# Nanobody substitutions against a Pseudomonas ExbD/TolR protein

The target is an ExbD/TolR family protein from Pseudomonas viridiflava.

Target sequence: TAPLLSNAIALNLPETVATGEATQQHAVAVSVDATGQVFLDANITSMDQLPATLLNLHQQEPDIAITLRADRSAEYGKVAQVLADVRNAGITQLSVITETP

Starting nanobody, numbered sequentially along the chain: QVQLVESGGGSVQAGGSLRLSCVASGDTSSTNALGWFRQAPGKEREGVAALNRRSGSTYYADSVKGRFTVSLDNAKNTVYLQMNSLKPEDTALYYCAAARYFLGWNSGKLLGGYWGQGTQVTVSA

Every structure here is predicted, and effects on binding are computed from those models rather than measured.

## Round 1: Y101L

Tyr101, in the nanobody's CDR3, lies against target Val28, Leu57, Gln60, Glu61 and Ile64 and hydrogen-bonds to Glu61. What happens with a smaller leucine?

Result: Y101L ranks far better and becomes the current lead. Leu101 touches only target Leu57 and Gln60. Binder Arg100 trades its salt bridge with target Asp41 for one with Glu61 and loses a hydrogen bond to the Ala27 backbone, while binder Arg54 lets go of Glu61. Leucine may suit the helical patch while leaving Glu61 available to Arg100.

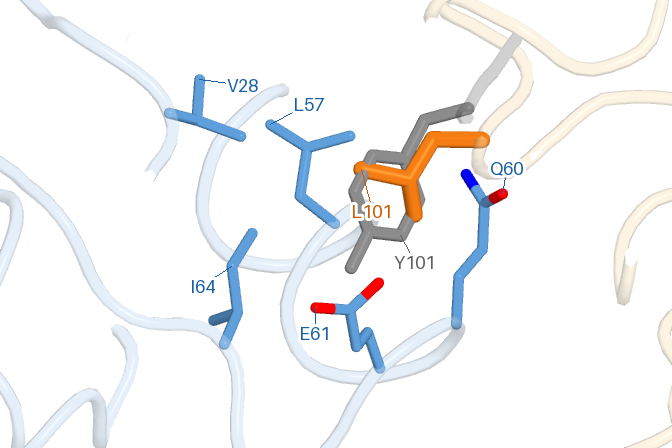
Y101L near Val28, Leu57, Gln60, Glu61 and Ile64, with the old side chain gray, the new one orange and target residues blue. Only one of the repeated predictions is pictured each time, with dashes for its possible hydrogen bonds; the description keeps to bonds found in a majority of the models.

## Round 2: L101Y/F102Y

Binder Leu101 rests on target Leu57 and Gln60, and its neighbor Phe102 makes a backbone hydrogen bond to Gln60. How do two tyrosines compare?

Result: The calculation disfavors the pair. Tyr101 recovers its original contacts and Tyr102 adds packing on target Gln60, but binder Arg100 loses its bridge to Glu61. This fits the idea that Tyr101 competes for that glutamate, though Tyr102 may share the blame.

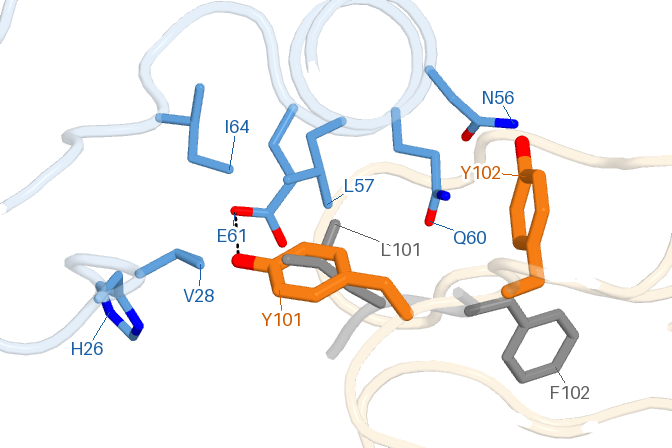
L101Y/F102Y with target His26, Val28, Leu57, Gln60 and Glu61.

## Round 3: R54G

Arg54, in the binder's CDR2, forms a salt bridge with target Asp63. What does removing the side chain do?

Result: R54G ranks worse. Gly54 has no lasting contact with the target, suggesting that the charge pair contributes.

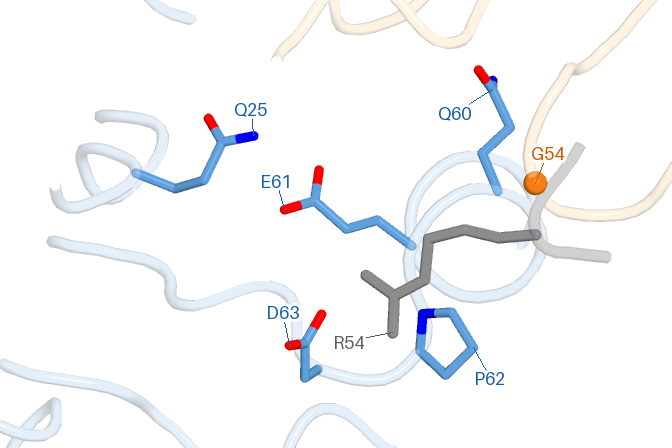
R54G beside target Glu61, Pro62 and Asp63.

## Round 4: R100Q

Binder Arg100 hydrogen-bonds to the backbone of target His26 and pairs with Glu61. How does a neutral glutamine fare?

Result: The substitution is computed to be strongly unfavorable, and no reliable complex emerges. Glutamine can donate hydrogen bonds, but probably lacks the reach and charge to join these two target loops.

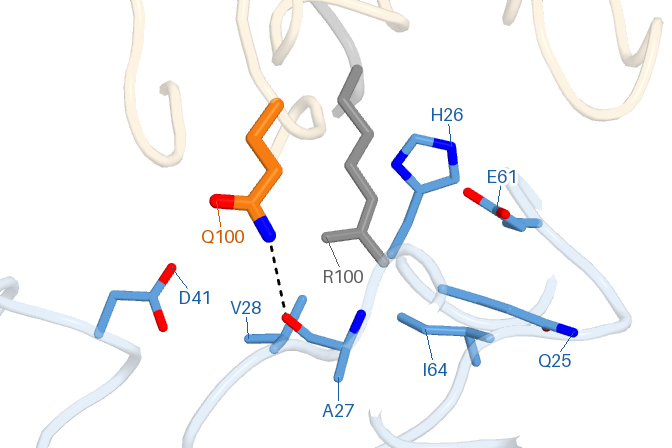
R100Q near target His26, Asp41 and Glu61.

## Round 5: N52D

Asn52 in CDR2 sits against target Gln60. What if its amide becomes an acid?

Result: N52D is disfavored by the calculation. Asp52 only grazes target Gln60, and binder Arg54 loses its bridge to Asp63, although Arg100 and Leu101 gain packing on Glu61. A negative charge may be unwelcome facing this acidic loop.

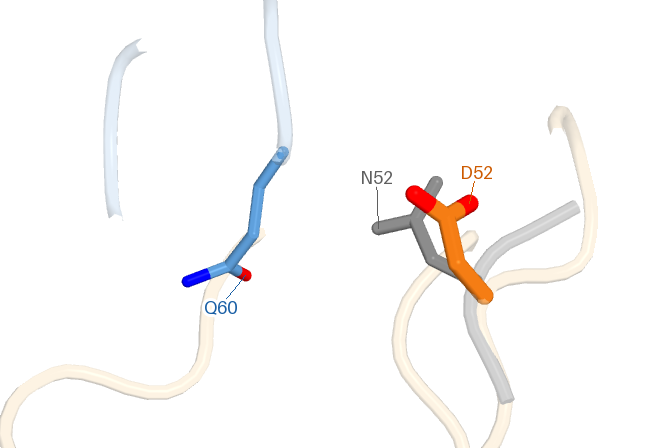
N52D beside target Gln60.

## Round 6: R100Y

The current lead's Arg100 links the target's His26 backbone with Glu61. What does an aromatic ring do here?

Result: R100Y ranks far worse, with no dependable placement on the target. Like glutamine, tyrosine cannot form the salt bridge, which is a likely cause.

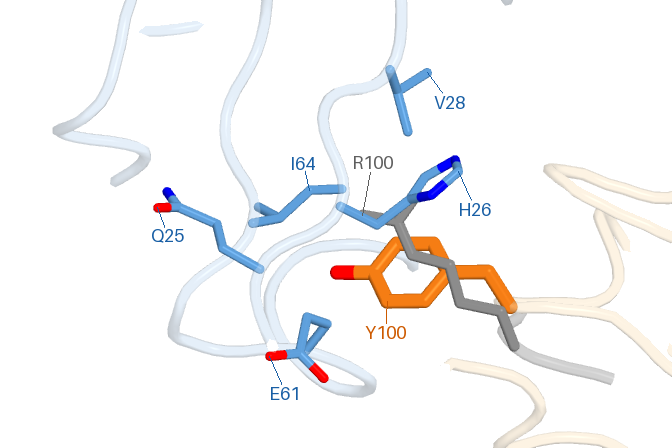
R100Y near target His26, Val28 and Glu61.

## Round 7: S30R/R54Y

Ser30 in CDR1 has no regular target contact, while binder Arg54 pairs with target Asp63. What comes of adding one arginine and replacing the other with tyrosine?

Result: The combination is computed to be unfavorable. Neither Arg30 nor Tyr54 holds a contact. The missing bridge is a plausible cause, given round 3, but the two effects cannot be separated.

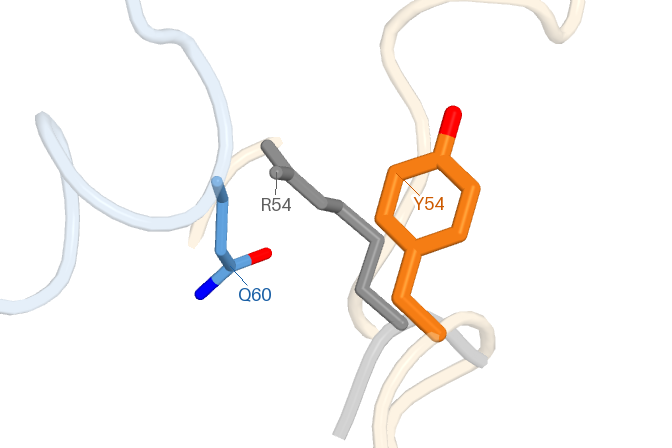
R54Y near target Gln60, with the earlier binder overlaid on the new pose.

## Round 8: L101K/F102L

Binder Leu101 contacts target Leu57 and Gln60, and the Phe102 backbone bonds to Gln60. How do lysine and leucine perform in their places?

Result: The calculation strongly disfavors them and finds no convincing binding arrangement. A charge beside target Leu57 could be costly, as could losing the ring at binder position 102.

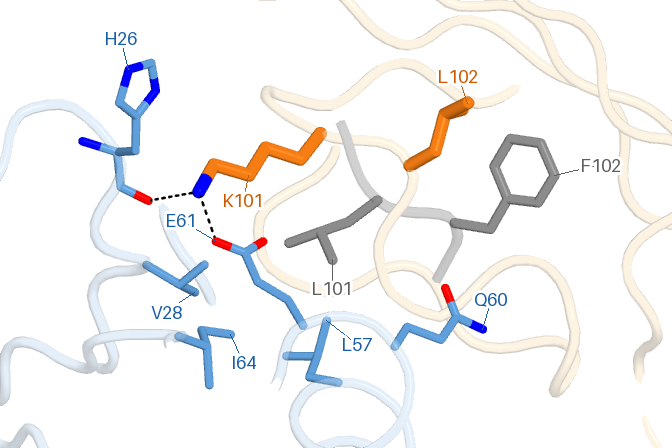
L101K/F102L with target Val28, Leu57, Gln60 and Glu61.

## Round 9: S55P

Ser55 in CDR2 just brushes target Gln59. What does proline do at this position?

Result: S55P ranks much worse, and the complex becomes uncertain. So faint a contact does not explain this. Proline restricts the backbone and may distort the loop carrying binder Asn52 and Arg54.

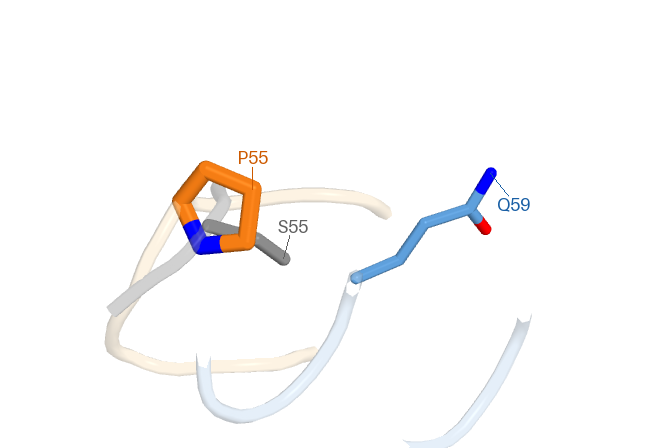
S55P near target Gln59, overlaid on the earlier design's pose.

## Round 10: N52Y/R100P

Binder Asn52 leans on target Gln60, while Arg100 engages His26 and Glu61. What follows from swapping them for tyrosine and proline?

Result: This pair is computed to be highly unfavorable, with no trustworthy docking. Losing Arg100 may be enough, judging by rounds 4 and 6, so little can be said about Tyr52.

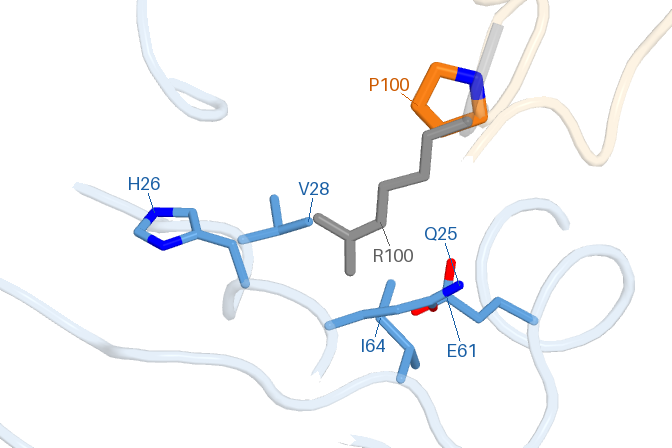
R100P near target His26 and Glu61, overlaid on the earlier design's pose.

## Round 11: G113A

Gly113 in CDR3 makes no sustained contact with the target. Does adding a methyl group matter?

Result: The ranking is essentially unchanged, and the current lead keeps its glycine. Ala113 also stays clear of the target. Binder Arg100 gains packing on target Gln25, and Phe102 on Gln60, without evident benefit.

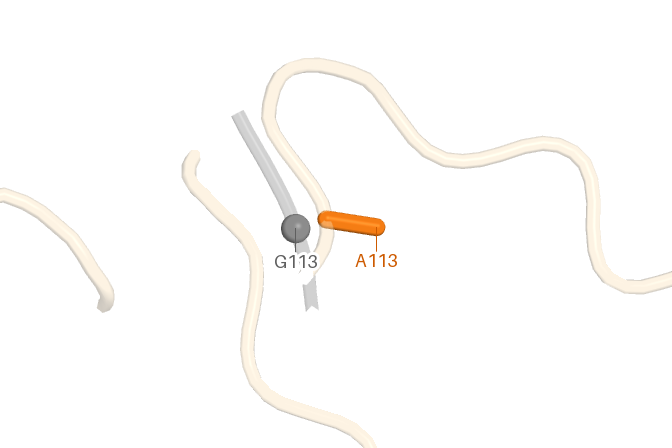
G113A, with no target residue close enough to draw.

## Round 12: R54I/F102V

Binder Arg54 pairs with target Asp63, and Phe102 bonds through its backbone to Gln60. How do two branched hydrophobic residues compare?

Result: R54I/F102V is heavily disfavored by the calculation and yields no reliable pose. Isoleucine cannot make the salt bridge, and valine may alter the CDR3 backbone. Either or both could be responsible.

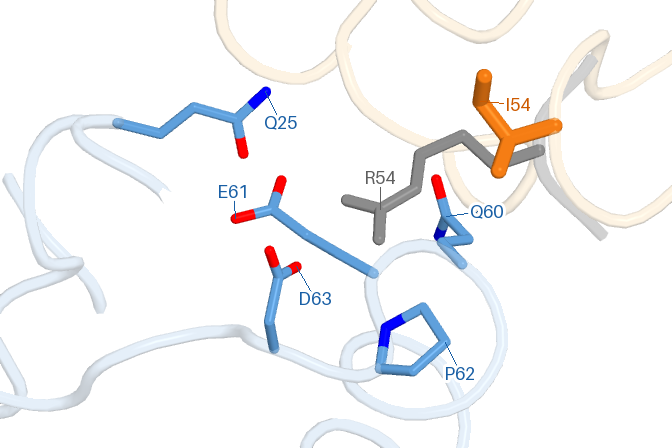
R54I near target Glu61 and Asp63, overlaid on the earlier design's pose.

## Round 13: R54S

What if binder Arg54, the partner of target Asp63, becomes a small polar serine?

Result: R54S ranks far worse, with no well-defined complex. The lost salt bridge probably contributes, but the contacts do not explain why serine fares worse than glycine.

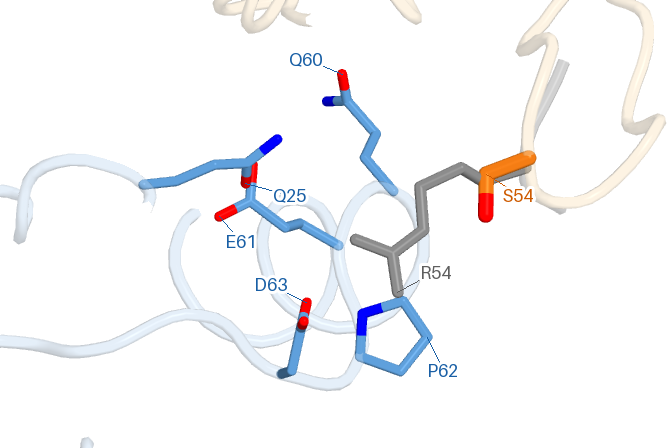
R54S near target Glu61 and Asp63, overlaid on the earlier design's pose.

## Round 14: L111I

In the current lead, CDR3's Leu111 only skims target Val28, Asp41 and Asn43. What changes with its isomer, isoleucine?

Result: L111I is favored by the calculation and joins Y101L in the current lead. Ile111 settles against Val28, on a target strand. Branching closer to the backbone seems to put hydrophobic bulk where the valine can meet it.

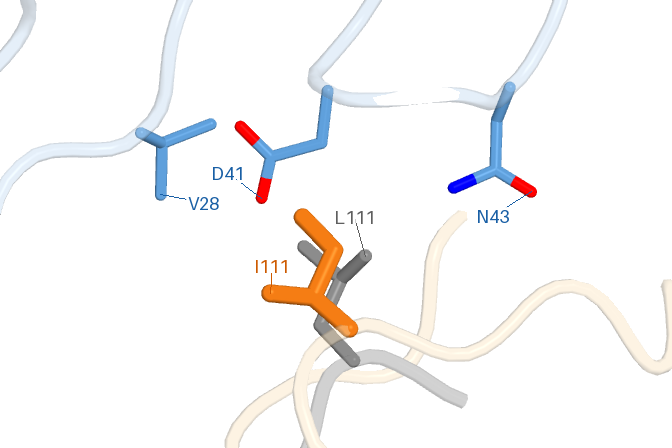
L111I with target Val28, Asp41 and Asn43.

## Round 15: R54K

Binder Arg54 still pairs with target Asp63. How does lysine, with the same charge, compare?

Result: R54K ranks worse. Lys54 keeps no regular contact, although binder Leu110 gains a backbone hydrogen bond to target Asn43. Charge alone appears insufficient, and the bridge may need arginine's longer reach and broad guanidinium group.

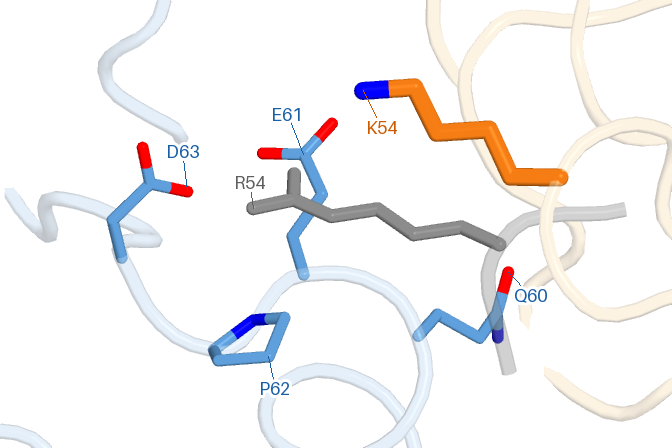
R54K beside target Glu61, Pro62 and Asp63.

## Round 16: S30R/F102W

Binder Ser30 has no stable partner on the target, and Phe102 makes its backbone bond to target Gln60. What do the larger arginine and tryptophan do?

Result: The pair is computed to be favorable, and both enter the current lead. Arg30 hydrogen-bonds to and lies against target His26. Trp102 keeps the backbone bond and adds packing on Gln60, while binder Leu110 gains a backbone bond to target Asn43.

Neither substitution can take the credit alone. Arg30 found no partner in round 7, and extra packing from position 102 came without improvement in rounds 2 and 11.

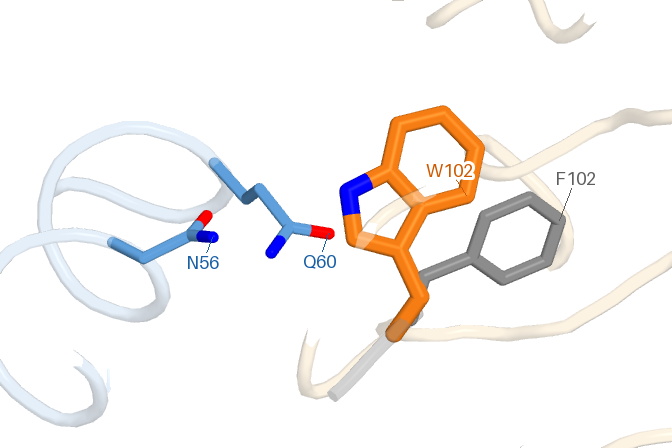
F102W beside target Asn56 and Gln60.

## Round 17: L110Y

Leu110 in CDR3 hydrogen-bonds through its backbone to target Asn43. What difference does tyrosine make?

Result: L110Y ranks about level, so leucine stays. Tyr110 retains the bond, as is reasonable for a main-chain contact. Binder Lys109 loses a hydrogen bond to the backbone of target Ile44 at no clear cost.

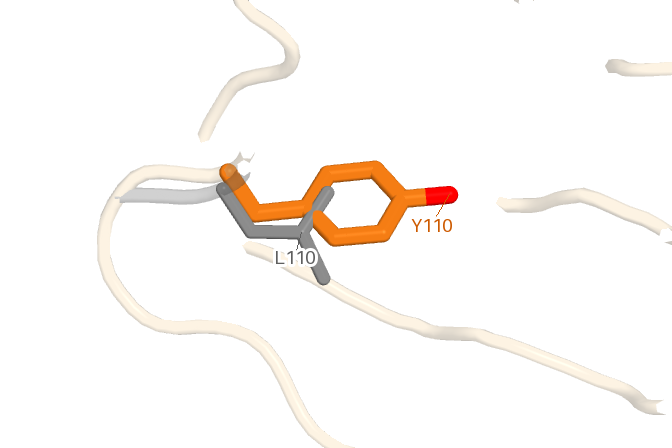
L110Y, with no target residue near enough to show.

## Round 18: A33V

Ala33 in CDR1 lightly touches target Gln60. How does a bulkier valine fare?

Result: The calculation disfavors A33V. Val33 touches Gln60 just as lightly, so the contacts offer no explanation. The added bulk might crowd the binder's own loops.

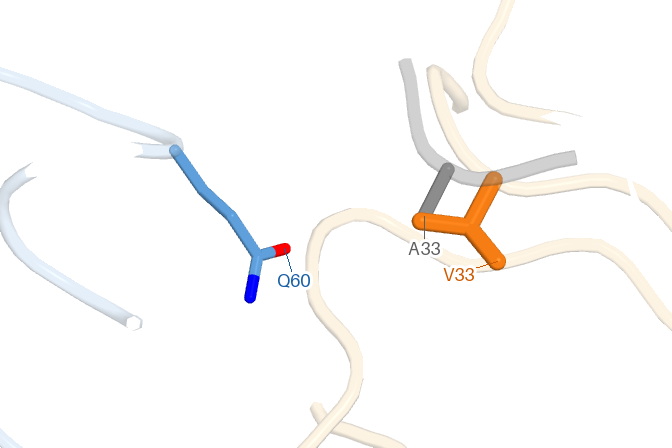
A33V beside target Gln60.

## The resulting design

The best design overall carries S30R/Y101L/F102W/L111I. It ranks far better than the starting nanobody, and its interface is predicted with confidence.

Final sequence: QVQLVESGGGSVQAGGSLRLSCVASGDTSRTNALGWFRQAPGKEREGVAALNRRSGSTYYADSVKGRFTVSLDNAKNTVYLQMNSLKPEDTALYYCAAARLWLGWNSGKLIGGYWGQGTQVTVSA

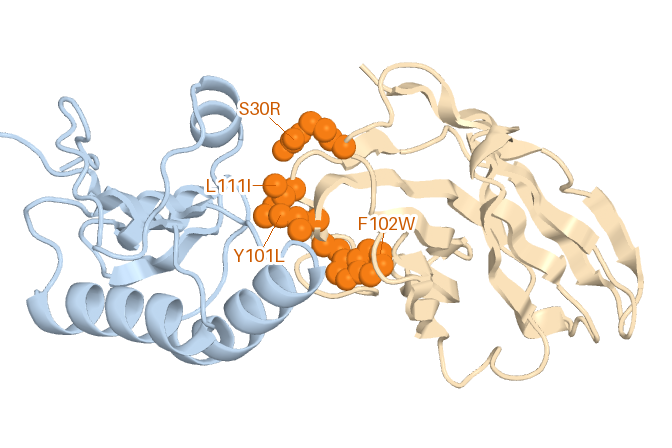
The whole final complex, with the target pale blue, the binder pale orange and side chains that differ from the start as orange spheres.

## What this target wants from a binder

The predictions favor an interface carried mostly by CDR3. They call for arginine at binder position 100, linking the target's His26 backbone to Glu61, and leucine at 101, against Leu57 and Gln60. Isoleucine at 111 is preferred to leucine beside target Val28. Arg30 on target His26 and Trp102 on Gln60 are favored as a pair.

Binder Leu103 contacts target Leu40, Asn43 and Thr53 and makes a backbone hydrogen bond to Asn56, but it was never varied. Position 110 contributes through its backbone and accepts leucine or tyrosine, while 113 accepts glycine or alanine.

Arginine is also preferred at binder position 54. Every variant replacing it ranks worse, although its earlier bridge to target Asp63 is not among the final model's contacts.

The predictions argue against replacing Arg100 or Arg54, and against aspartate at 52, proline at 55 and valine at 33. Both designs with a smaller, nonaromatic residue at 102 fare poorly, though each carries a second substitution. Above all, they favor well-matched contacts over more of them: Leu101 touches less of the target than tyrosine does, yet gives the largest computed improvement.